The target was a cupin domain protein from Planctomycetia.

Target sequence: MSEHNFQIRQLSDELQPPESGKQNVVLTDDDNTKVVLFAFAAGDGLKEHVAPLPAIIQIIKGEAELTVGEETVAGKPGTWIQMAAKTPHSIKASTPLVMLLTLLK

Starting minibinder sequence: ESEMARELRELLRAAAEYLARRGEYEAARRLREIANNPRATEQQLNYAFVSAVDAHLRRGNAGLYDFLRRRFGDREQFY

A model of the two together, with the target as the first chain:
């Protein structure tokens, strides 16, 4: 294995929102992190739930209504959310949406 | 019953299978009981799933998480 292990991506070019539903691509999945790029059609998303890993959400393109804990967030490009495991959250795309999810193992 | 609840029951049963194979019989039984309880709410199922995975991750063991991810792919319950 090389001495250096890295990736360089232009996230805006990696995935386009579909006409309906959602898509994703896994960018990294190693012992420490999993990084997934999601794309949602307007009106799609993730209903409220809890998940097992601490996570970071970053909105890359588009707009969404998010809930995190008891907070409601009007998400837009540059919105950055860090949450502990088991934090209730939901995401609903207001427009075609691209977001990056980083899961910390 | 909602799709989320059905998927959580599947995840819990698979988690129980994994735990039983590794000798964690009481933990496996508890997960099977919850997964098969028709009165369990979606929230109860969700917290049971996350607690089981978290318990193994806190012991430095991602095996259960990795097993479930390989078997079920990118289910929204992982995010």
């Amino acid at each position: 294995m090389s001495e250096h292990n890295f990736q360089i991506r232009q996230l805006s070019d990696e995935l386009q929102p579909p006409e309906s539903g959602k898509q994703n691509v896994v960018l990294t999945d190693d012992d420490n992190t999993k990084v997934v790029l999601f794309a949602f059609a307007a009106g799609d998303g993730l209903k409220e739930h809890v998940a097992p890993l601490p996570a970071i959400i970053q909105i890359i393109k588009g707009e969404a209504e998010l809930t995190v804990g008891e907070e409601t967030v009007a998400g837009k490009p540059g919105t950055w959310i860090q949450m502990a495991a088991k934090t209730p959250h939901s995401i609903k795309a207001s427009t075609p949406l691209v977001m990056l999810l980083t899961l910390l193992k | 019953e909602s799709e989320m609840a059905r998927e959580l029951r599947e995840l819990l049963r698979a988690a129980a299978e994994y735990l039983a194979r590794r000798g964690e019989y009481e933990a496996a039984r508890r997960l099977r009981e919850i997964a098969n309880n028709p009165r369990a709410t979606e929230q109860q199922l969700n917290y049971a799933f996350v607690s089981a995975v978290d318990a193994h991750l806190r012991r430095g063991n991602a095996g259960l998480y990795d097993f479930l991810r390989r078997r079920f792919g990118d289910r929204e319950q992982f995010y």

All structures and binding outcomes described here were computed rather than measured.

Trial 1 introduced M4Y/V53M/D74S into the starting design, and the variant was predicted to bind more weakly. The new side chains at binder positions 4 and 53 still lay against target K47 and P52, respectively. In the binder's C-terminal loop, serine could not keep the salt bridge from D74 to target K34, although the backbone of binder G73 gained a hydrogen bond to that lysine. Binder N46 also lost its packing against target V50. The missing charge pair was a plausible cause, but the mutations were not separated.

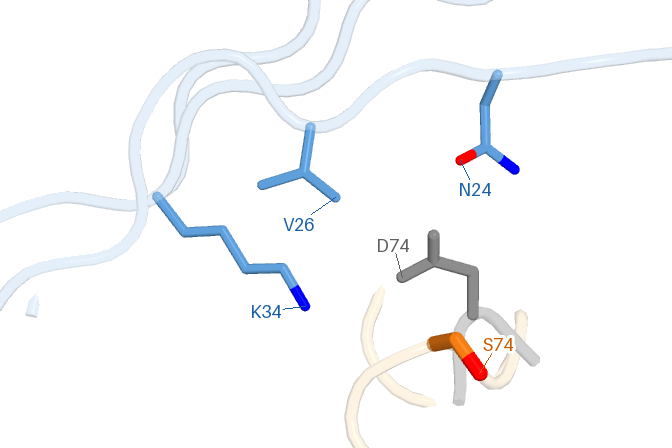
D74S near target N24, V26 and K34, with the old side chain in gray, the new one in orange and target residues in blue. The close-ups each come from a single predicted structure, whose polar contacts are dashed; the description keeps to bonds found in a majority of the models.

In trial 2, D74L alone was predicted to be deleterious. Leucine, close to aspartate in size but uncharged, exchanged the salt bridge with target K34 for nonpolar contact with target V36. This suggested that an acidic partner for the lysine was worth more than the added packing.

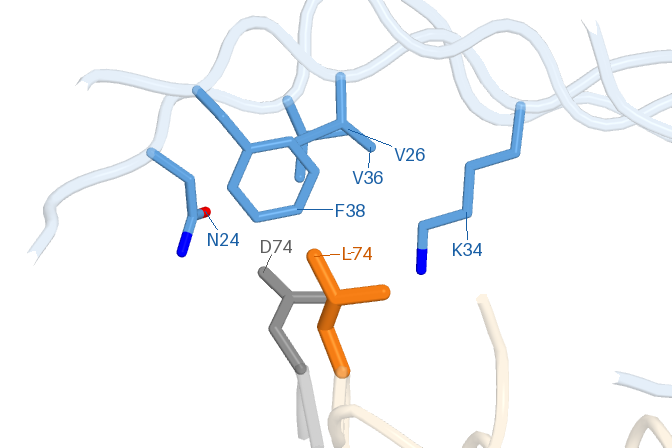
D74L near target K34, V36 and F38.

Trial 3 made F78L in the same loop and gave a poorer predicted binder. Both side chains only grazed target A51, P52 and L103, and binder R69 no longer sat near the like charge of target K34. These contacts did not explain the decline.

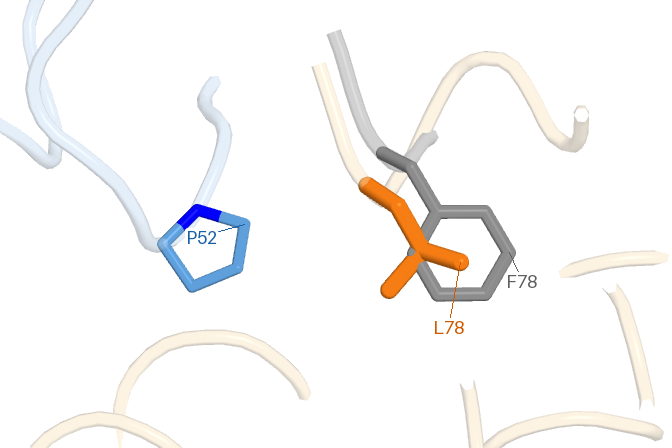
F78L beside target P52.

Trial 4, N46L/E76M/Y79M, was predicted to be strongly deleterious, and the variant could not be placed reliably on the target. In the starting binder, N46 of helix 3 had hydrogen-bonded to the backbone of target V50, loop residue E76 had paired with target K22, and the terminal Y79 had rested on target F38, L101 and L103. An amide, a charge and an aromatic ring were thus removed together, and any of these losses could have mattered.

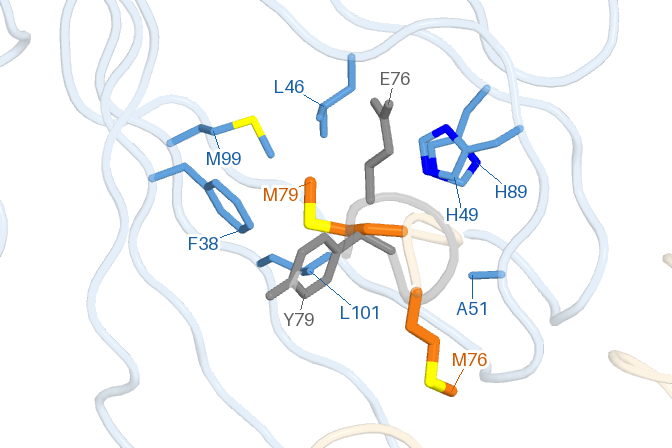
Y79M and E76M among target residues including F38, L46, H89 and L101.

The N46L/D66Y/Y79N variant of trial 5 was predicted to bind far more weakly, again with an uncertain binding mode. Binder D66, in helix 4, had made no consistent contact with the target. Suspicion therefore fell more on leucine, whose side chain cannot hydrogen-bond, and on asparagine, which is small and polar for the hydrophobic strand surface that binder Y79 had covered.

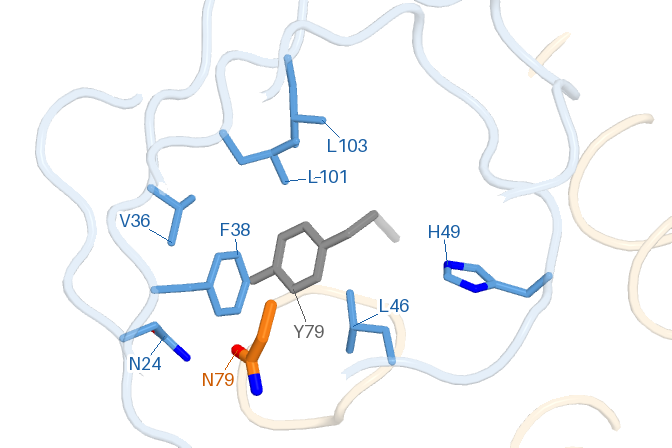
Y79N near target V36, F38, L101 and L103, with the variant laid onto the earlier design's pose.

Trial 6 made V50A in binder helix 3, a mutation predicted to be highly beneficial. Valine had touched the target's own V50, together with A51, P52 and K86, and alanine kept all of these except K86. Binder D54 gained contact with target A85, while binder Y65 shifted from target P52 to K105. Replacing a branched side chain with a methyl group may have let the helix settle more comfortably against the target loops, and alanine also favors helical structure. This variant became the running best and the basis for the trials that followed.

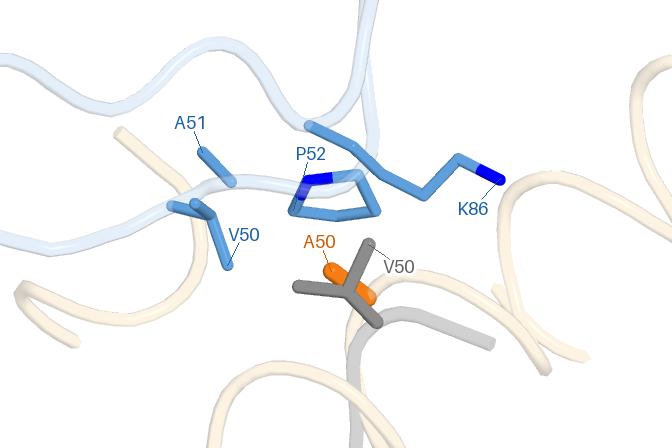
Binder V50A facing target V50, A51, P52 and K86.

In trial 7, D54E/Q77F/Y79V was expected to hurt binding relative to the new running best. Binder E54 retained the salt bridge to target K86 and reached target P52, while binder F77 stayed at the margin of the interface. Binder V79 kept target F38 and L101 and added a backbone hydrogen bond to target H49, but no longer reached target V36 or L103. Poorer coverage of that hydrophobic patch was a likely, though unisolated, cost.

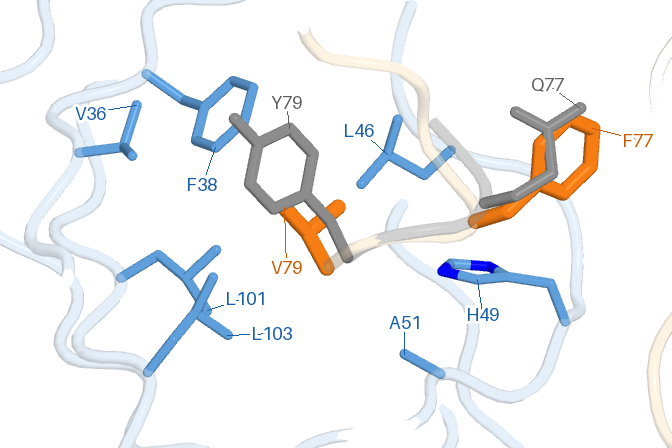
Y79V and Q77F near target V36, F38, H49, L101 and L103.

Trial 8 combined A50Y/Y65W/F78L and yielded a much poorer predicted binder, for which no dependable complex emerged. Tyrosine may have crowded the target loop from V50 to P52, where alanine had fitted. However, tryptophan also enlarged a residue lying against target L53 and K105, and F78L had already been unfavorable alone.

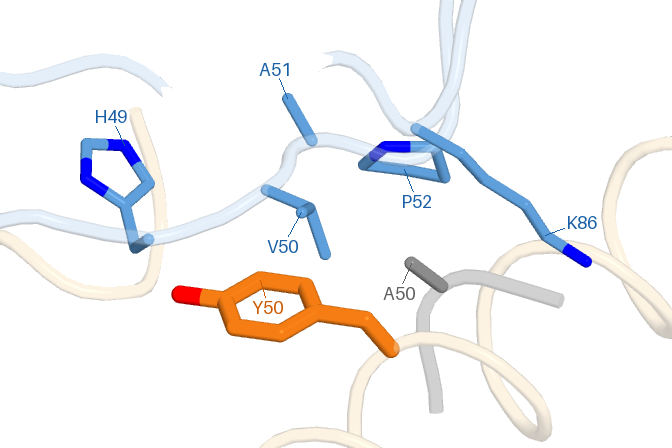
A50Y facing target H49, V50, A51, P52 and K86.

Much weaker binding was predicted for E10R/Q43S/E76V in trial 9. Binder positions 10 and 43 had no lasting target contact before or after mutation. Valine at 76, by contrast, gave up the salt bridge to target K22 and the packing against target L46, and merely brushed target K34. Binder A50 also lost target V50 and A51, and binder Y79 lost target V36. Removal of the loop glutamate was the most direct explanation, although indirect effects of the other mutations remained possible.

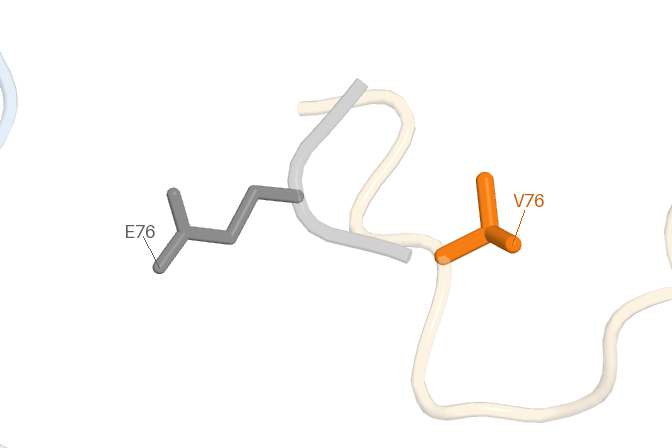
E76V, with the old binder laid onto the new pose and no target residue close enough to be drawn.

Trial 10 placed S51Y in helix 3, which was predicted to be deleterious. Serine had scarcely reached target K86, whereas tyrosine lay against it. Meanwhile, binder Y47 left that lysine for target V50, so the new ring appeared to displace an existing contact with K86 rather than add to it.

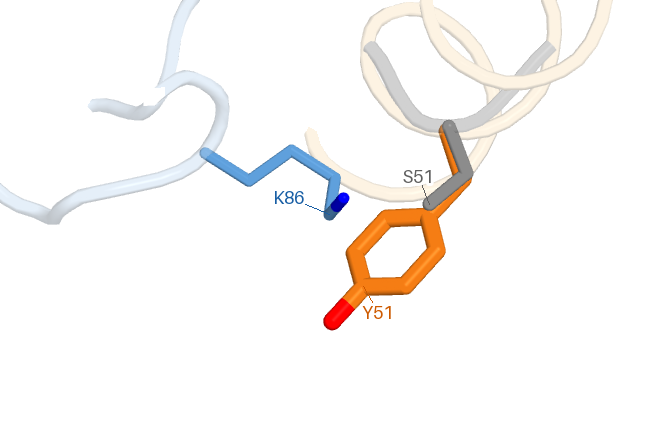
S51Y beside target K86.

N46F, in trial 11, was expected to hurt binding severely. Phenylalanine lay against target H49 and V50 but could not reproduce the asparagine's hydrogen bond to the V50 backbone. Binder A50 also lost contact with target V50, while binder Y47 moved there from target K86. The exposed backbone of this target loop seemed better served by a compact polar partner than by a large nonpolar ring.

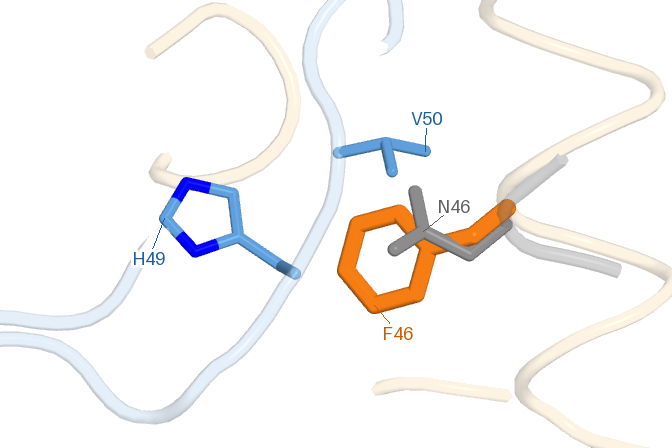
N46F beside target H49 and V50.

Trial 12, A50W/S51E/F78S, produced a far poorer predicted binder whose position on the target was unresolved. Binder S51 and F78 had been peripheral, whereas A50 had sat directly on target V50, A51 and P52. Crowding by tryptophan would agree with the preference for alanine over valine, although the accompanying mutations could have contributed.

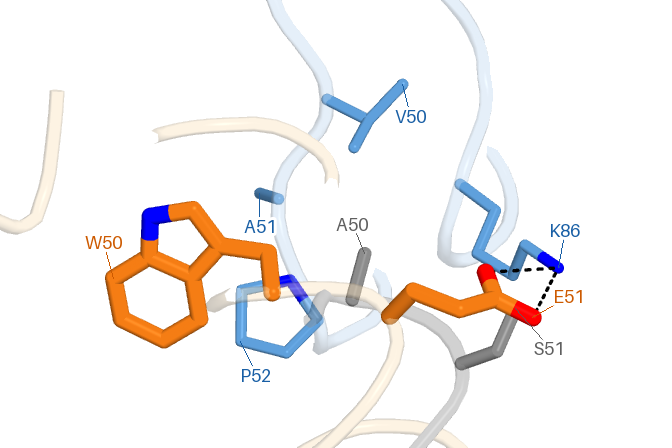
A50W and S51E near target V50, A51, P52 and K86.

In trial 13, Y47F/V53E/F78R was predicted to be highly deleterious, and no trustworthy arrangement was obtained. Phenylalanine removed only a hydroxyl from a ring that had contacted target K86. The other mutations put charges at binder position 53, which had rested on target P52, and at position 78, on the fringe of target A51, P52 and L103. Such nonpolar surroundings would probably compensate poorly for stripping water from charged groups.

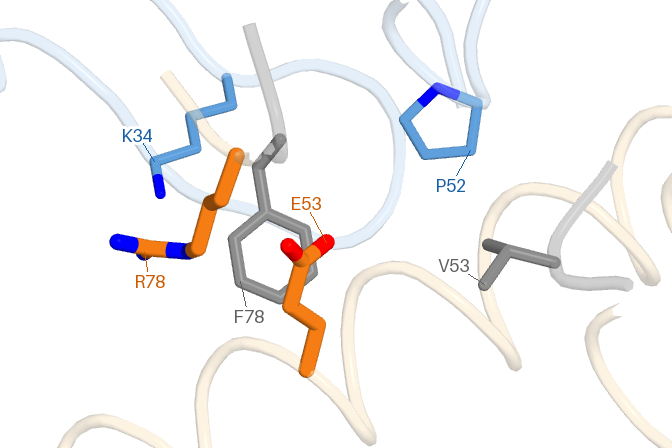
F78R and V53E near target K34 and P52.

Trial 14 introduced A50I/Y65F/Y79R, and this variant was predicted to bind much more weakly. Its contacts could not be assigned with confidence. Isoleucine restored branching at binder position 50, phenylalanine removed the hydroxyl from a residue beside target L53 and K105, and arginine replaced the ring on the target's hydrophobic strands with a charged chain. Their individual effects remained unknown.

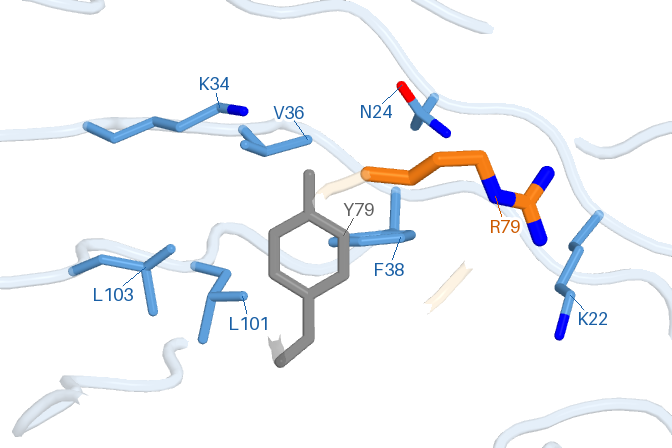
Y79R near target K34, V36, F38, L101 and L103, with the variant laid onto the earlier design's pose.

The M4Y/R71K/Y79V combination of trial 15 was expected to hurt. Binder position 4 stayed against target K47, and position 71 made no persistent contact with either side chain. As in trial 7, binder V79 lost target V36 and L103 while gaining a backbone hydrogen bond to target H49. The recurrence alongside different mutations strengthened the inference that valine was too small for this site.

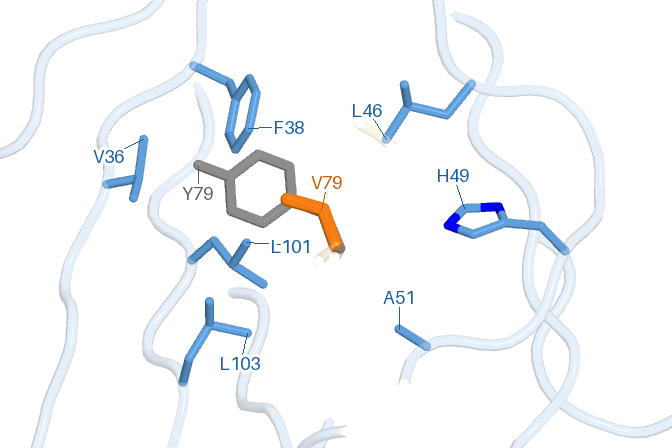
Y79V near target V36, F38, H49, L101 and L103.

Trial 16 reversed a charge in helix 3 with E42K, giving a poorer predicted binder. Glutamate had formed a salt bridge with target K47, whereas lysine found no stable partner. Among other rearrangements, binder A50 lost target A51 and P52 and touched K86 instead, suggesting that the charge pair had helped to position the helix.

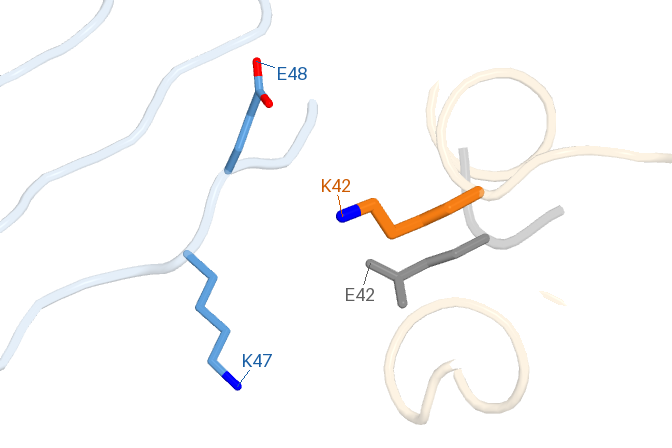
E42K near target K47 and E48.

With Y47S/D54E/R69E, the trial 17 variant was predicted to bind more tightly. Binder R69, in helix 4, had paired with target D29 but lain close to the positive charges of target K34 and K105. Glutamate inverted this arrangement, bridging to both lysines at the price of proximity to D29, while binder D74 relinquished its bridge to K34. Binder E54 kept the salt bridge to target K86 but lost target A85, and binder S47 no longer reached K86, which binder A50 now touched. Binder E76 added a backbone hydrogen bond to target H49. Better charge matching at position 69 was an attractive explanation, but no variant isolated it. All three mutations joined V50A in the running best.

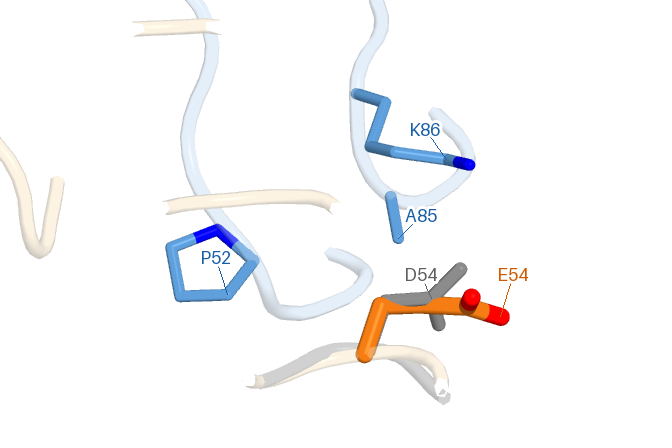
D54E near target P52, A85 and K86.

Trial 18 made M4R in helix 1 and was predicted to be deleterious. Arginine preserved the packing against target K47 and added a hydrogen bond to the backbone of target E48, but binder E42 lost its salt bridge to K47. A positive charge beside that lysine may have disturbed the pairing enough to outweigh the gains, which also included a salt bridge from binder D66 to target K105.

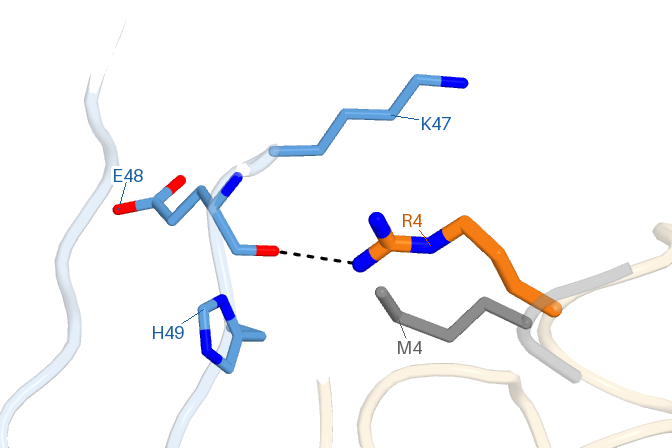
M4R near target K47, E48 and H49.

The best design overall was that of trial 17, which carried Y47S/V50A/D54E/R69E and was predicted to bind far more tightly than the starting design.

Final sequence: ESEMARELRELLRAAAEYLARRGEYEAARRLREIANNPRATEQQLNSAFASAVEAHLRRGNAGLYDFLERRFGDREQFY

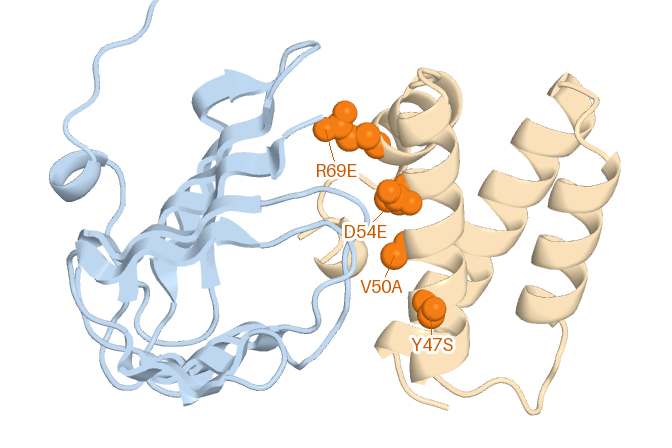
The whole final complex, with the target in pale blue, the binder in pale orange and the side chains that differ from the start as orange spheres.

Taken together, the predictions favored a binder whose helix 3 lay closely against the target loop from V50 to P52. This called for a small residue at binder position 50, the only site where a single mutation helped, along with a hydrogen-bonding asparagine at 46 and nonpolar contact with target P52 from binder F49 and V53. Binder L57 and Y65 covered target L53, and the large ring of binder Y79 spanned target V36, F38, L101 and L103, although that tyrosine was only ever replaced alongside other mutations.

Around these contacts, the predictions favored acidic side chains facing the target's lysines: binder E42 for K47, E54 for K86, E76 for K22, and E69 for K34 and K105. They disfavored aromatic rings at binder positions 46 and 51, positive charge near target K47, leucine in place of binder F78, and leaving target K34 without an acidic partner. On the less direct evidence of combined mutations, they also argued against bulky residues at binder position 50, charges beside target P52, and smaller or charged replacements for the binder's terminal tyrosine.